Mutations in a minibinder against a KTSC domain-containing protein

The target is a KTSC domain-containing protein from Bacteroidota.

Target sequence: MQLYSENAKGGVHLYETGDDYIIVRFHNASYDYKFTYDSAGPVAVEVMKKMAQLRKGLSTYISTQVKEKFASKTPVKGEDKTNFMNIKFE

Starting binder sequence: SLAAVRRFRDQQTRELLRDVKLAVLYMSKEEFLRVIRRAERHLFDQVEKHAPPAYREHLKEATREVFAEVLRVVHRDYAAKAAAAGQ

A model of the two together, with the target as the first chain:
């Protein structure tokens, strides 16, 4: 994945693009979010890819225009979400 | 219902026109027209594959109307950008 921003204030951290998709990881997020032509439409995906390339506007665009239109969310590898202060929760 | 076809047309147009305003800020006209052609092909494909058969032809016509209007706005807004850049 490529770096979008190192600023940990809750925006996009990393991204990956393909011909018909963009995957984003937010700072401190447990999941990667994949947006595809089928889930968000080609214009939204291509606009997001351009914003990612320019390192400008992507986080706001996702939160206001496409937030629920991801095709999938995939757990960030190796993260254990059931632990809190050495106590396991289910 | 034919009211649902009109809602589809209006929704698709509204969403695409929002993105035209953003595209003018981030993309050249040539880049965005390529994206629009991909979007048009994709939407026709979705209608052909997934539209209720009774409404398929109505939804194809609605799709033509969506992209006719979007293209008018694209040409208008990029022309305005070019005129402003010449000032």
């Amino acid at each position: 994945m490529q770096l979008y921003s190192e600023n940990a204030k809750g925006g996009v951290h990393l991204y990956e693009t393909g011909d018909d998709y963009i995957i984003v990881r937010f700072h401190n997020a447990s999941y990667d979010y994949k947006f595809t032509y089928d889930s968000a439409g080609p214009v939204a995906v291509e606009v997001m890819k351009k914003m990612a390339q320019l390192r400008k506007g992507l986080s706001t665009y996702i939160s206001t225009q496409v937030k629920e239109k991801f095709a999938s969310k995939t757990p960030v590898k190796g993260e254990d979400k059931t632990n809190f202060m050495n106590i396991k929760f289910e | 219902s034919l009211a649902a076809v009109r809602r589809f047309r209006d929704q698709q147009t509204r969403e695409l026109l929002r993105d035209v305003k953003l595209a003018v800020l981030y993309m050249s006209k040539e880049e965005f027209l390529r994206v629009i052609r991909r979007a048009e092909r994709h939407l026709f494909d979705q209608v052909e594959k997934h539209a209720p058969p009774a409404y398929r032809e109505h939804l194809k016509e609605a799709t033509r109307e969506v992209f006719a209007e979007v293209l008018r706005v694209v040409h208008r807004d990029y022309a305005a950008k070019a005129a402003a850049a010449g000032q």

Every structure here is predicted, and every binding outcome is computed from those structures rather than measured.

H42, on the binder's second helix, rests against target Y37 and P42 and hydrogen-bonds to target D38. Does H42L cost us anything in binding? Yes, predicted binding declines, and the starting design remains the parent sequence, the one on which the next mutation is made. The variant cannot be placed reliably on the target. Leucine has neither a ring nor a hydrogen-bonding group, and this partly polar site probably favors at least one of them.

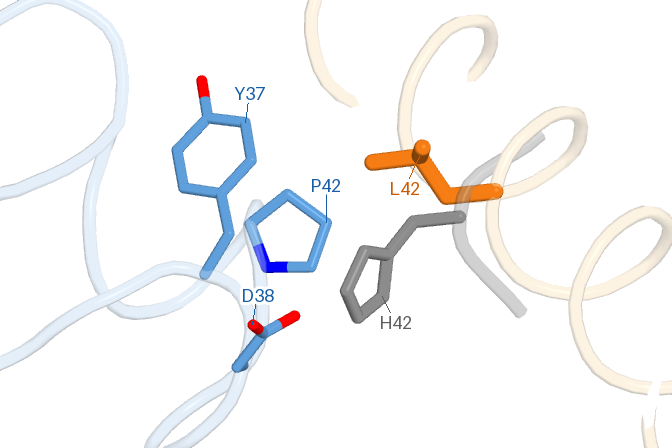
H42L is shown near target Y37, D38 and P42, with the old side chain in gray, the new one in orange and target residues in blue. In every panel, a dashed line is a polar contact in that particular model; the discussion ignores those that don't recur across predictions.

Binder M27, in the loop after the first helix, lies against target E46, V47 and K50, while binder H42 meets target Y37, D38 and P42. Would you keep a variant carrying M27W and H42V, or drop it? Drop it; modelled binding suffers. Its bound arrangement is uncertain. Tryptophan may be too bulky, and valine cannot make histidine's hydrogen bond, but this step does not separate the two effects.

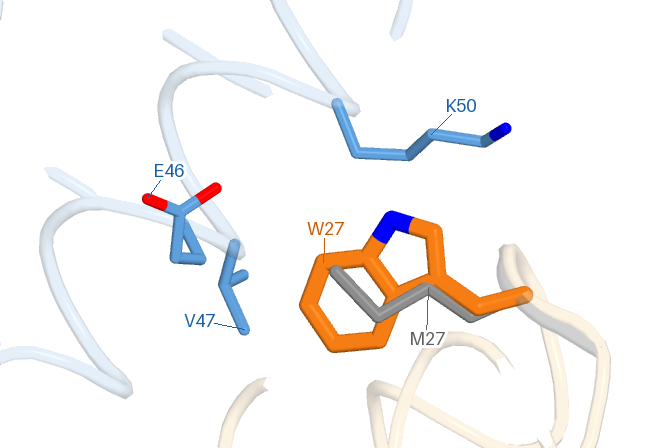
M27W is overlaid on the parent's pose beside target E46, V47 and K50.

The next step pairs M27V, at the same loop contact with target E46, V47 and K50, with I36L, at a second-helix position that only grazes target V43. Is this version a better binder than the parent sequence? No, it is predicted to be a far poorer one. No dependable complex emerges. A short, branched valine may lack methionine's reach, although I36L could share the blame.

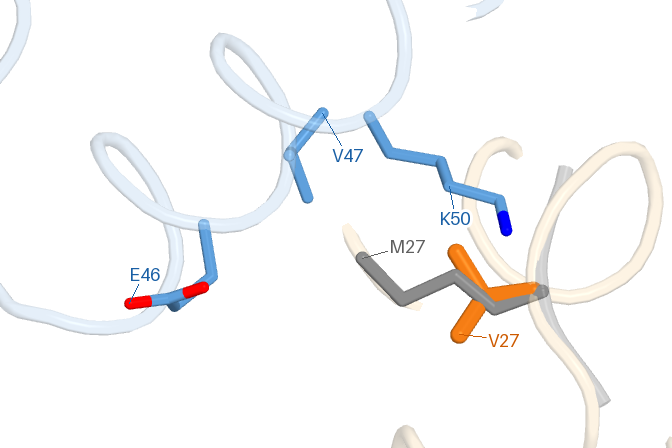
M27V is overlaid on the parent's pose near target E46, V47 and K50.

Y26, on the binder's first helix, leans on target M51, L54 and K56. True or false: with Y26Q, the binder no longer binds as well as the parent sequence? True, it is expected to bind less well. The model leaves its placement unresolved, but a polar amide is plausibly a poor match for the nonpolar surface of target M51 and L54.

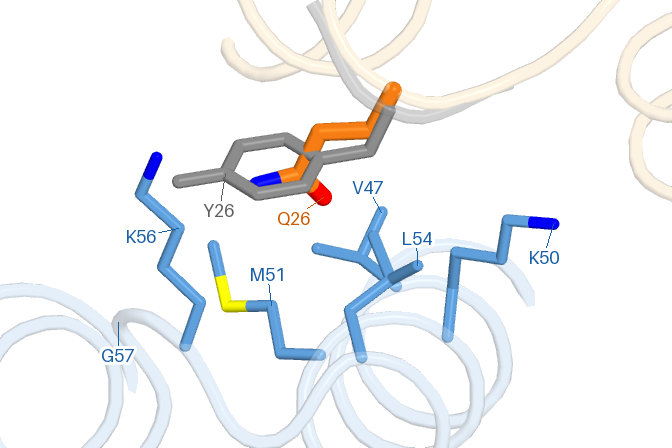
Y26Q is shown with target residues including M51, L54 and K56.

The parent therefore still has Y26 against target M51, L54 and K56. If Y26I were adopted, would it be worth keeping? Yes, predicted binding improves, and Y26I enters the parent sequence. The isoleucine contacts target K50, M51 and L54. Elsewhere, binder L22 gains contact with target M51, binder E15 loses its salt bridge to target K69, and binder R38 comes near the similarly charged target K49. A compact hydrophobic side chain seems to suit this patch well enough to outweigh those electrostatic drawbacks.

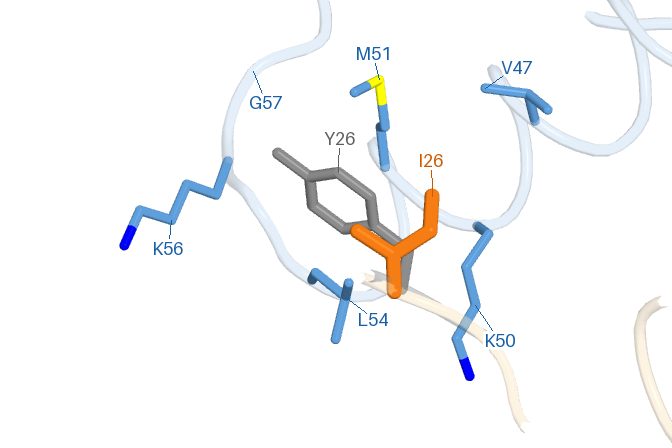
Y26I is shown with target V47, K50, M51, L54, K56 and G57.

Binder D19, on the first helix, touches target V43 and Y61 and hydrogen-bonds to that tyrosine. Does D19L give the target a stronger partner than the parent sequence? No, a much weaker one in the prediction. Leucine still touches both residues, but the hydrogen bond is gone. This suggests that a polar link to target Y61 matters more here than added hydrophobic surface.

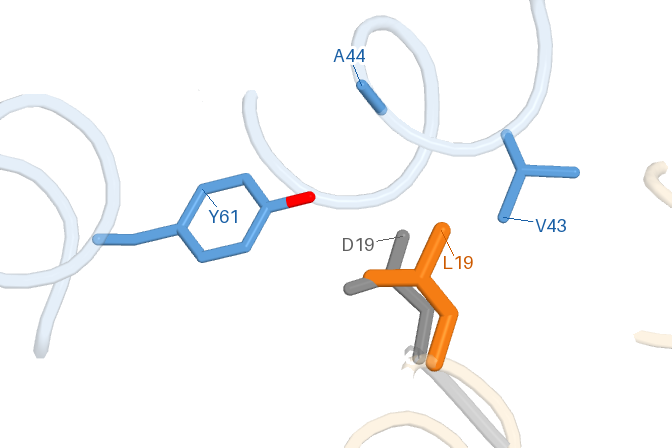
Binder mutation D19L is shown with target V43, A44 and Y61.

On the binder's second helix, E31 forms a salt bridge with target K50, and A39 sits against target P42. Do E31D and A39V together cost us any binding? Yes, the computed loss is large. The variant has no trustworthy position on the target. The shorter aspartate might struggle to reach the lysine, and valine might crowd the proline, but neither mutation is tested alone.

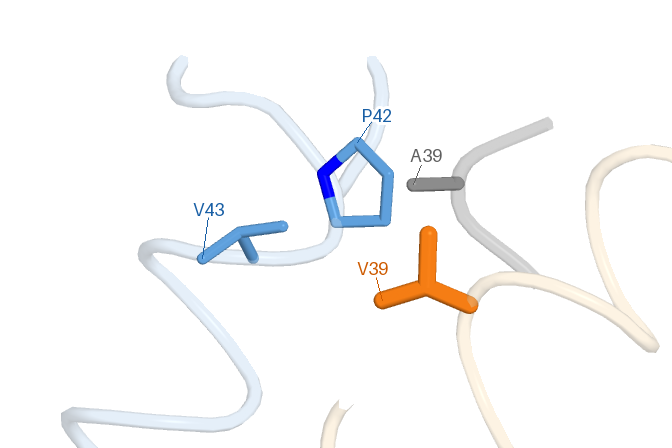
A39V is shown with target P42 and V43.

In the current parent, binder M27 lies along target V47 and K50. Would you keep the M27S variant or drop it? Drop it; predicted binding suffers badly. Serine only brushes target K50, and a new contact between binder D19 and target V47 does not compensate. With no second mutation involved, the likely explanation is that the loop needs methionine's long, nonpolar side chain to reach the target helix.

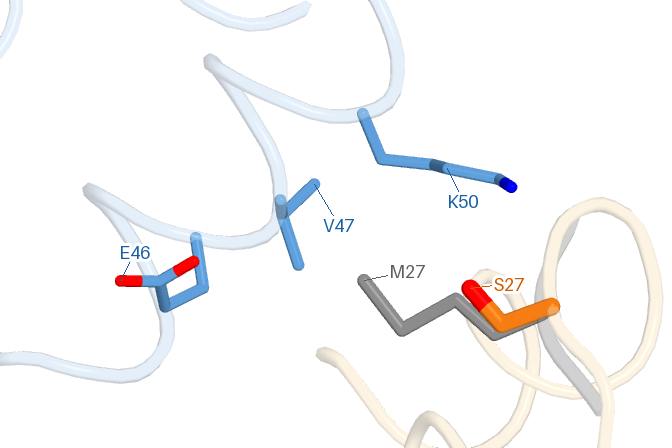
M27S is shown with target E46, V47 and K50.

V35, on the binder's second helix, nestles against target V43 and E46. Is the V35R version a better binder than the parent sequence? No, it is modelled as a much poorer binder. Its bound position is too uncertain to assign contacts. Arginine could in principle pair with target E46, but a long, charged side chain probably fits badly where valine lies close to the target.

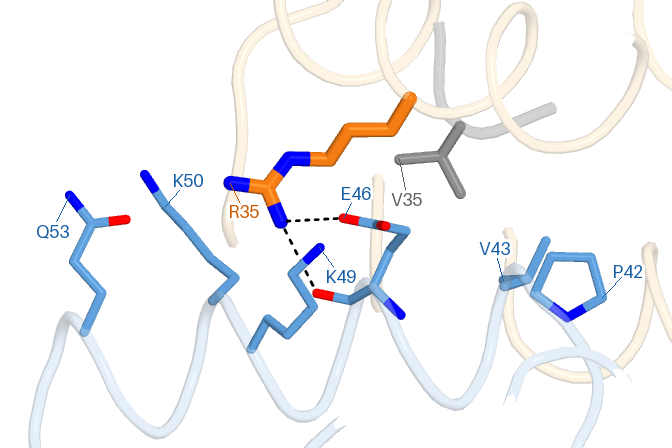
V35R is shown with target P42, V43, E46, K49, K50 and Q53.

V35N puts an amide at that same binder position, where valine meets target V43 and E46. True or false: this variant binds less well than the parent sequence? True, according to the prediction. Asparagine retains contact with target E46 but loses V43. Binder R38 also loses its salt bridge to target D19, although it now touches target P42 and sits clear of K49, and binder E15 pairs with target K69 again. Both substitutions at position 35 point to a need for a small hydrophobic group against target V43.

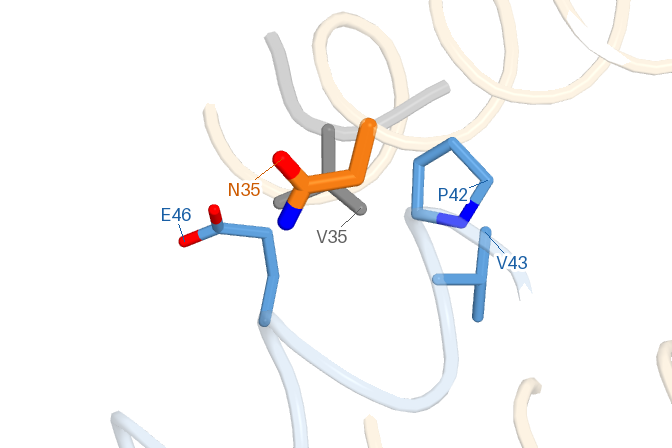
V35N is shown with target P42, V43 and E46.

In the parent, binder E15 on the first helix has no consistent partner on the target, while binder M27 touches target V47 and K50. If E15Q and M27Y were adopted, would they be worth keeping? No, expected binding declines. The glutamine also finds no lasting contact. The tyrosine touches target K50 and hydrogen-bonds to the backbone of target E46, but it misses V47, and binder F32 loses contact with target V43. A rigid ring may fit less well than flexible methionine, though E15Q could contribute.

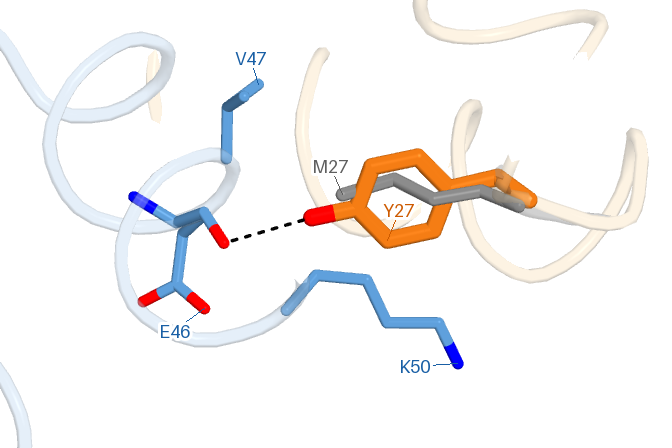
M27Y is shown with target E46, V47 and K50.

L22, on the binder's first helix, contacts target M51 and Y61. Does L22I give the target a stronger partner? Yes, a far stronger one by prediction, and L22I joins Y26I in the parent sequence. Isoleucine keeps target Y61 and exchanges M51 for Q65. The salt bridge from binder E15 to target K69 returns, and binder R18 and R38 no longer lie near the like charges of target K69 and K49, respectively. Branching closer to the backbone may seat the helix more favorably, with benefits beyond the mutated site.

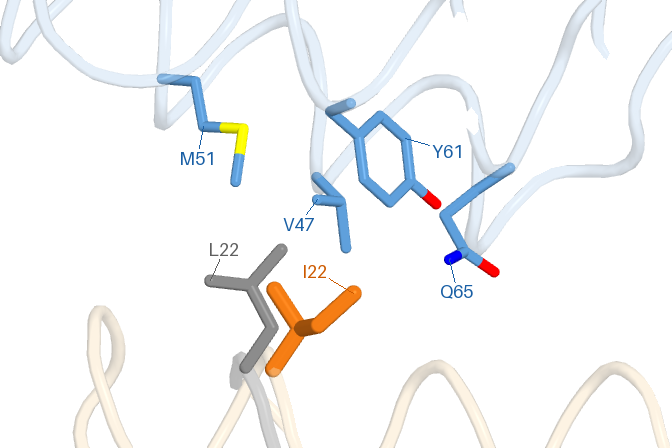
L22I is shown with target V47, M51, Y61 and Q65, with the earlier binder overlaid on the variant's pose.

Binder Q46, on the second helix, makes only glancing contact with target D38. Does Q46R cost us anything? No, predicted binding holds about level, and the parent keeps its glutamine. Arginine hydrogen-bonds to the backbone of target D38 rather than forming a salt bridge with its side chain. Such a bond may add little at the edge of an interface, where water competes for it.

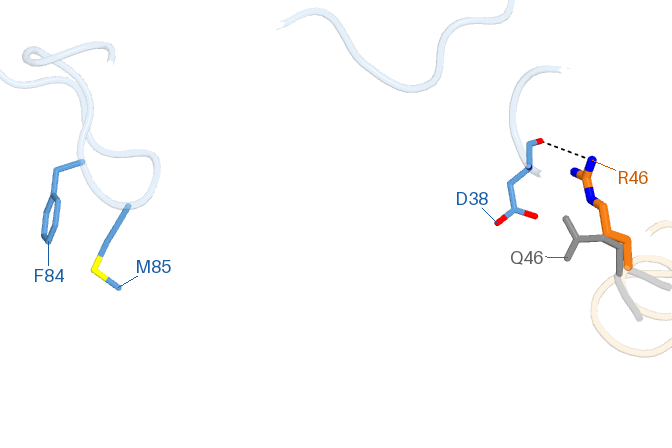
Q46R is shown with target D38, F84 and M85.

With I22 in place, binder D19 still touches target V43 and Y61 and hydrogen-bonds to the latter. Would you keep D19L in this background or drop it? Drop it; computed binding again falls sharply. Leucine contacts target V43, A44 and Y61 but cannot supply the hydrogen bond, and binder R18 approaches the positive target K69. The same outcome in two backgrounds strengthens the case for a polar group here.

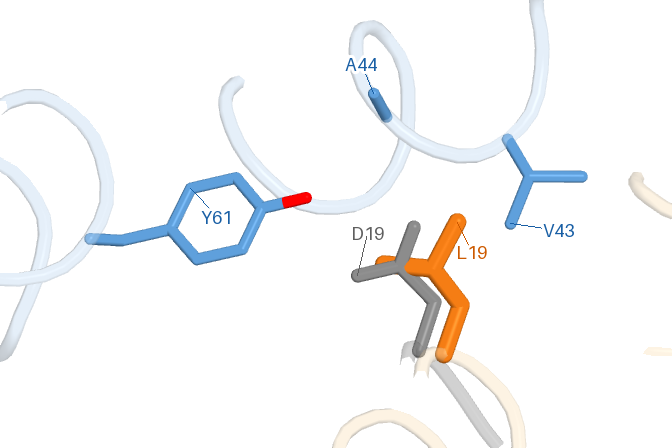
Binder mutation D19L is shown beside target V43, A44 and Y61.

I36, on the binder's second helix, just skims target V43. Is the I36S version a better binder than the parent sequence? No, it is predicted to be poorer. Serine makes no persistent contact with the target, but losing so faint a touch hardly explains the result. The isoleucine may instead help hold the binder's own helices together.

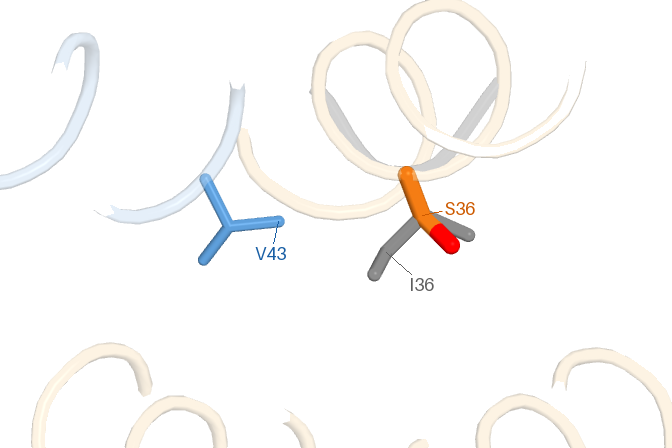
I36S is shown with target V43.

Binder A39 presents its methyl group to target P42. True or false: with A39Y, the binder no longer binds as well as the parent sequence? True, and the predicted drop is large. Tyrosine reaches target P42 and V43, but binder R38 loses its salt bridge to target E46, binder H42 parts from target Y37, and binder D19 loses its packing against target Y61. The ring probably wedges apart surfaces that alanine lets meet.

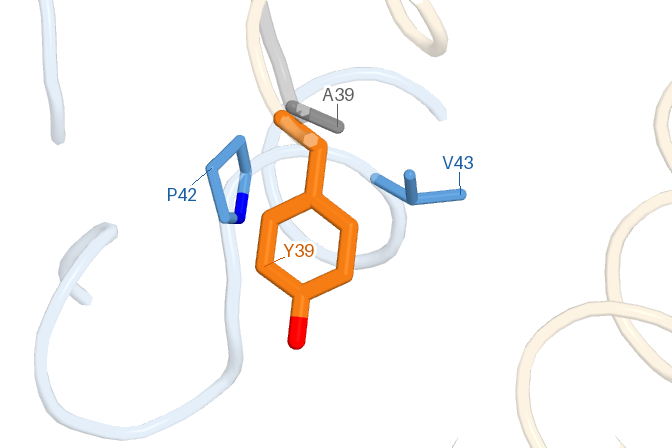
A39Y is shown with target P42 and V43.

Binder I26 sits against target K50, M51 and L54. If I26W were adopted, would it be worth keeping? No, modelled binding declines steeply. Tryptophan spreads over target M51, L54, K56 and G57, while binder E15 loses its salt bridge to target K69, binder L16 leaves target V43, and binder D19 loses its hydrogen bond to target Y61. The large ring appears to displace the first helix, consistent with isoleucine also outperforming tyrosine here.

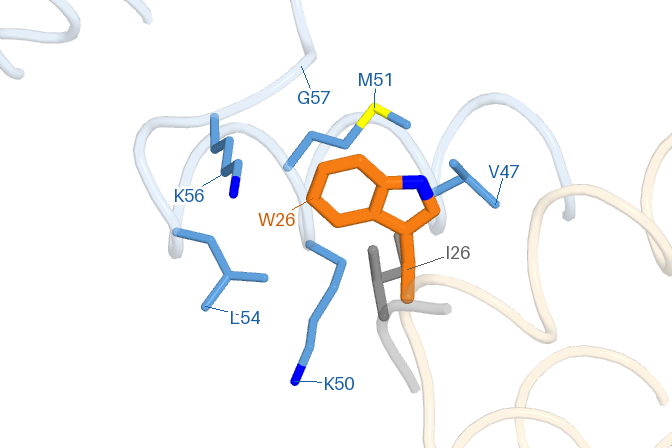
I26W is shown with target V47, K50, M51, L54, K56 and G57.

Binder D19 touches target V43 and Y61 and hydrogen-bonds to Y61, whereas binder L59, on the third helix, has no regular target contact. Do D19N and L59Y give the target a stronger partner than the parent sequence? Yes, a stronger one in the prediction, and both are carried forward. Asparagine keeps the V43 contact and the Y61 hydrogen bond, Y59 finds no stable target partner, and binder M27 loses contact with target V47. These contacts do not explain the gain. Removing a charge while preserving the hydrogen bond may help, but neither mutation can be credited alone.

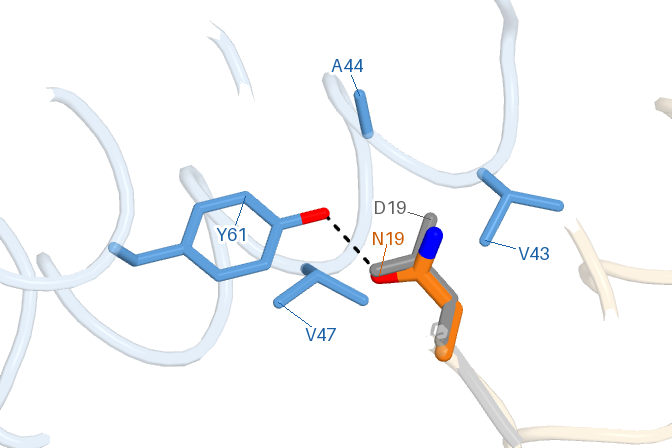
Binder mutation D19N is shown with target V43, A44, V47 and Y61.

The best design overall carries D19N, L22I, Y26I and L59Y. It is predicted to bind far better than the starting design, and its interface is modelled with confidence.

Final binder sequence: SLAAVRRFRDQQTRELLRNVKIAVLIMSKEEFLRVIRRAERHLFDQVEKHAPPAYREHYKEATREVFAEVLRVVHRDYAAKAAAAGQ

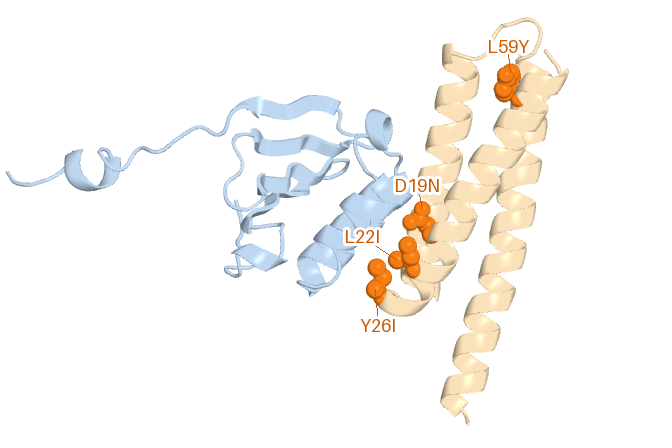
The final complex is shown with the target in pale blue, the binder in pale orange and the side chains that differ from the start as orange spheres.

For this target, the predictions favor an interface carried by the binder's first two helices and the loop between them. On the first helix, they favor isoleucine at 22 against target Y61 and Q65, isoleucine at 26 against target K50, M51 and L54, and a small polar residue at 19 that can hydrogen-bond to target Y61. In the loop, flexible methionine at 27 fares best among the residues tried.

On the second helix, they favor valine at 35 against target V43 and E46, a hydrophobic residue at 36, alanine at 39 against target P42, and histidine at 42 beside target Y37 and D38. Binder L16 and F32 also cover target V43, and salt bridges join binder E15 to target K69, binder E31 to target K50, and binder R38 to target D19 and E46, though none of these binder residues is tested alone.

The predictions argue against bulky rings at binder positions 26 and 39, polar replacements at 26, 35 and 36, a short side chain at 27, and leucine in place of the hydrogen-bonding residues at 19 and 42. Overall, they favor side chains that fit their own site without disturbing neighboring contacts, even when a larger one would touch more of the target.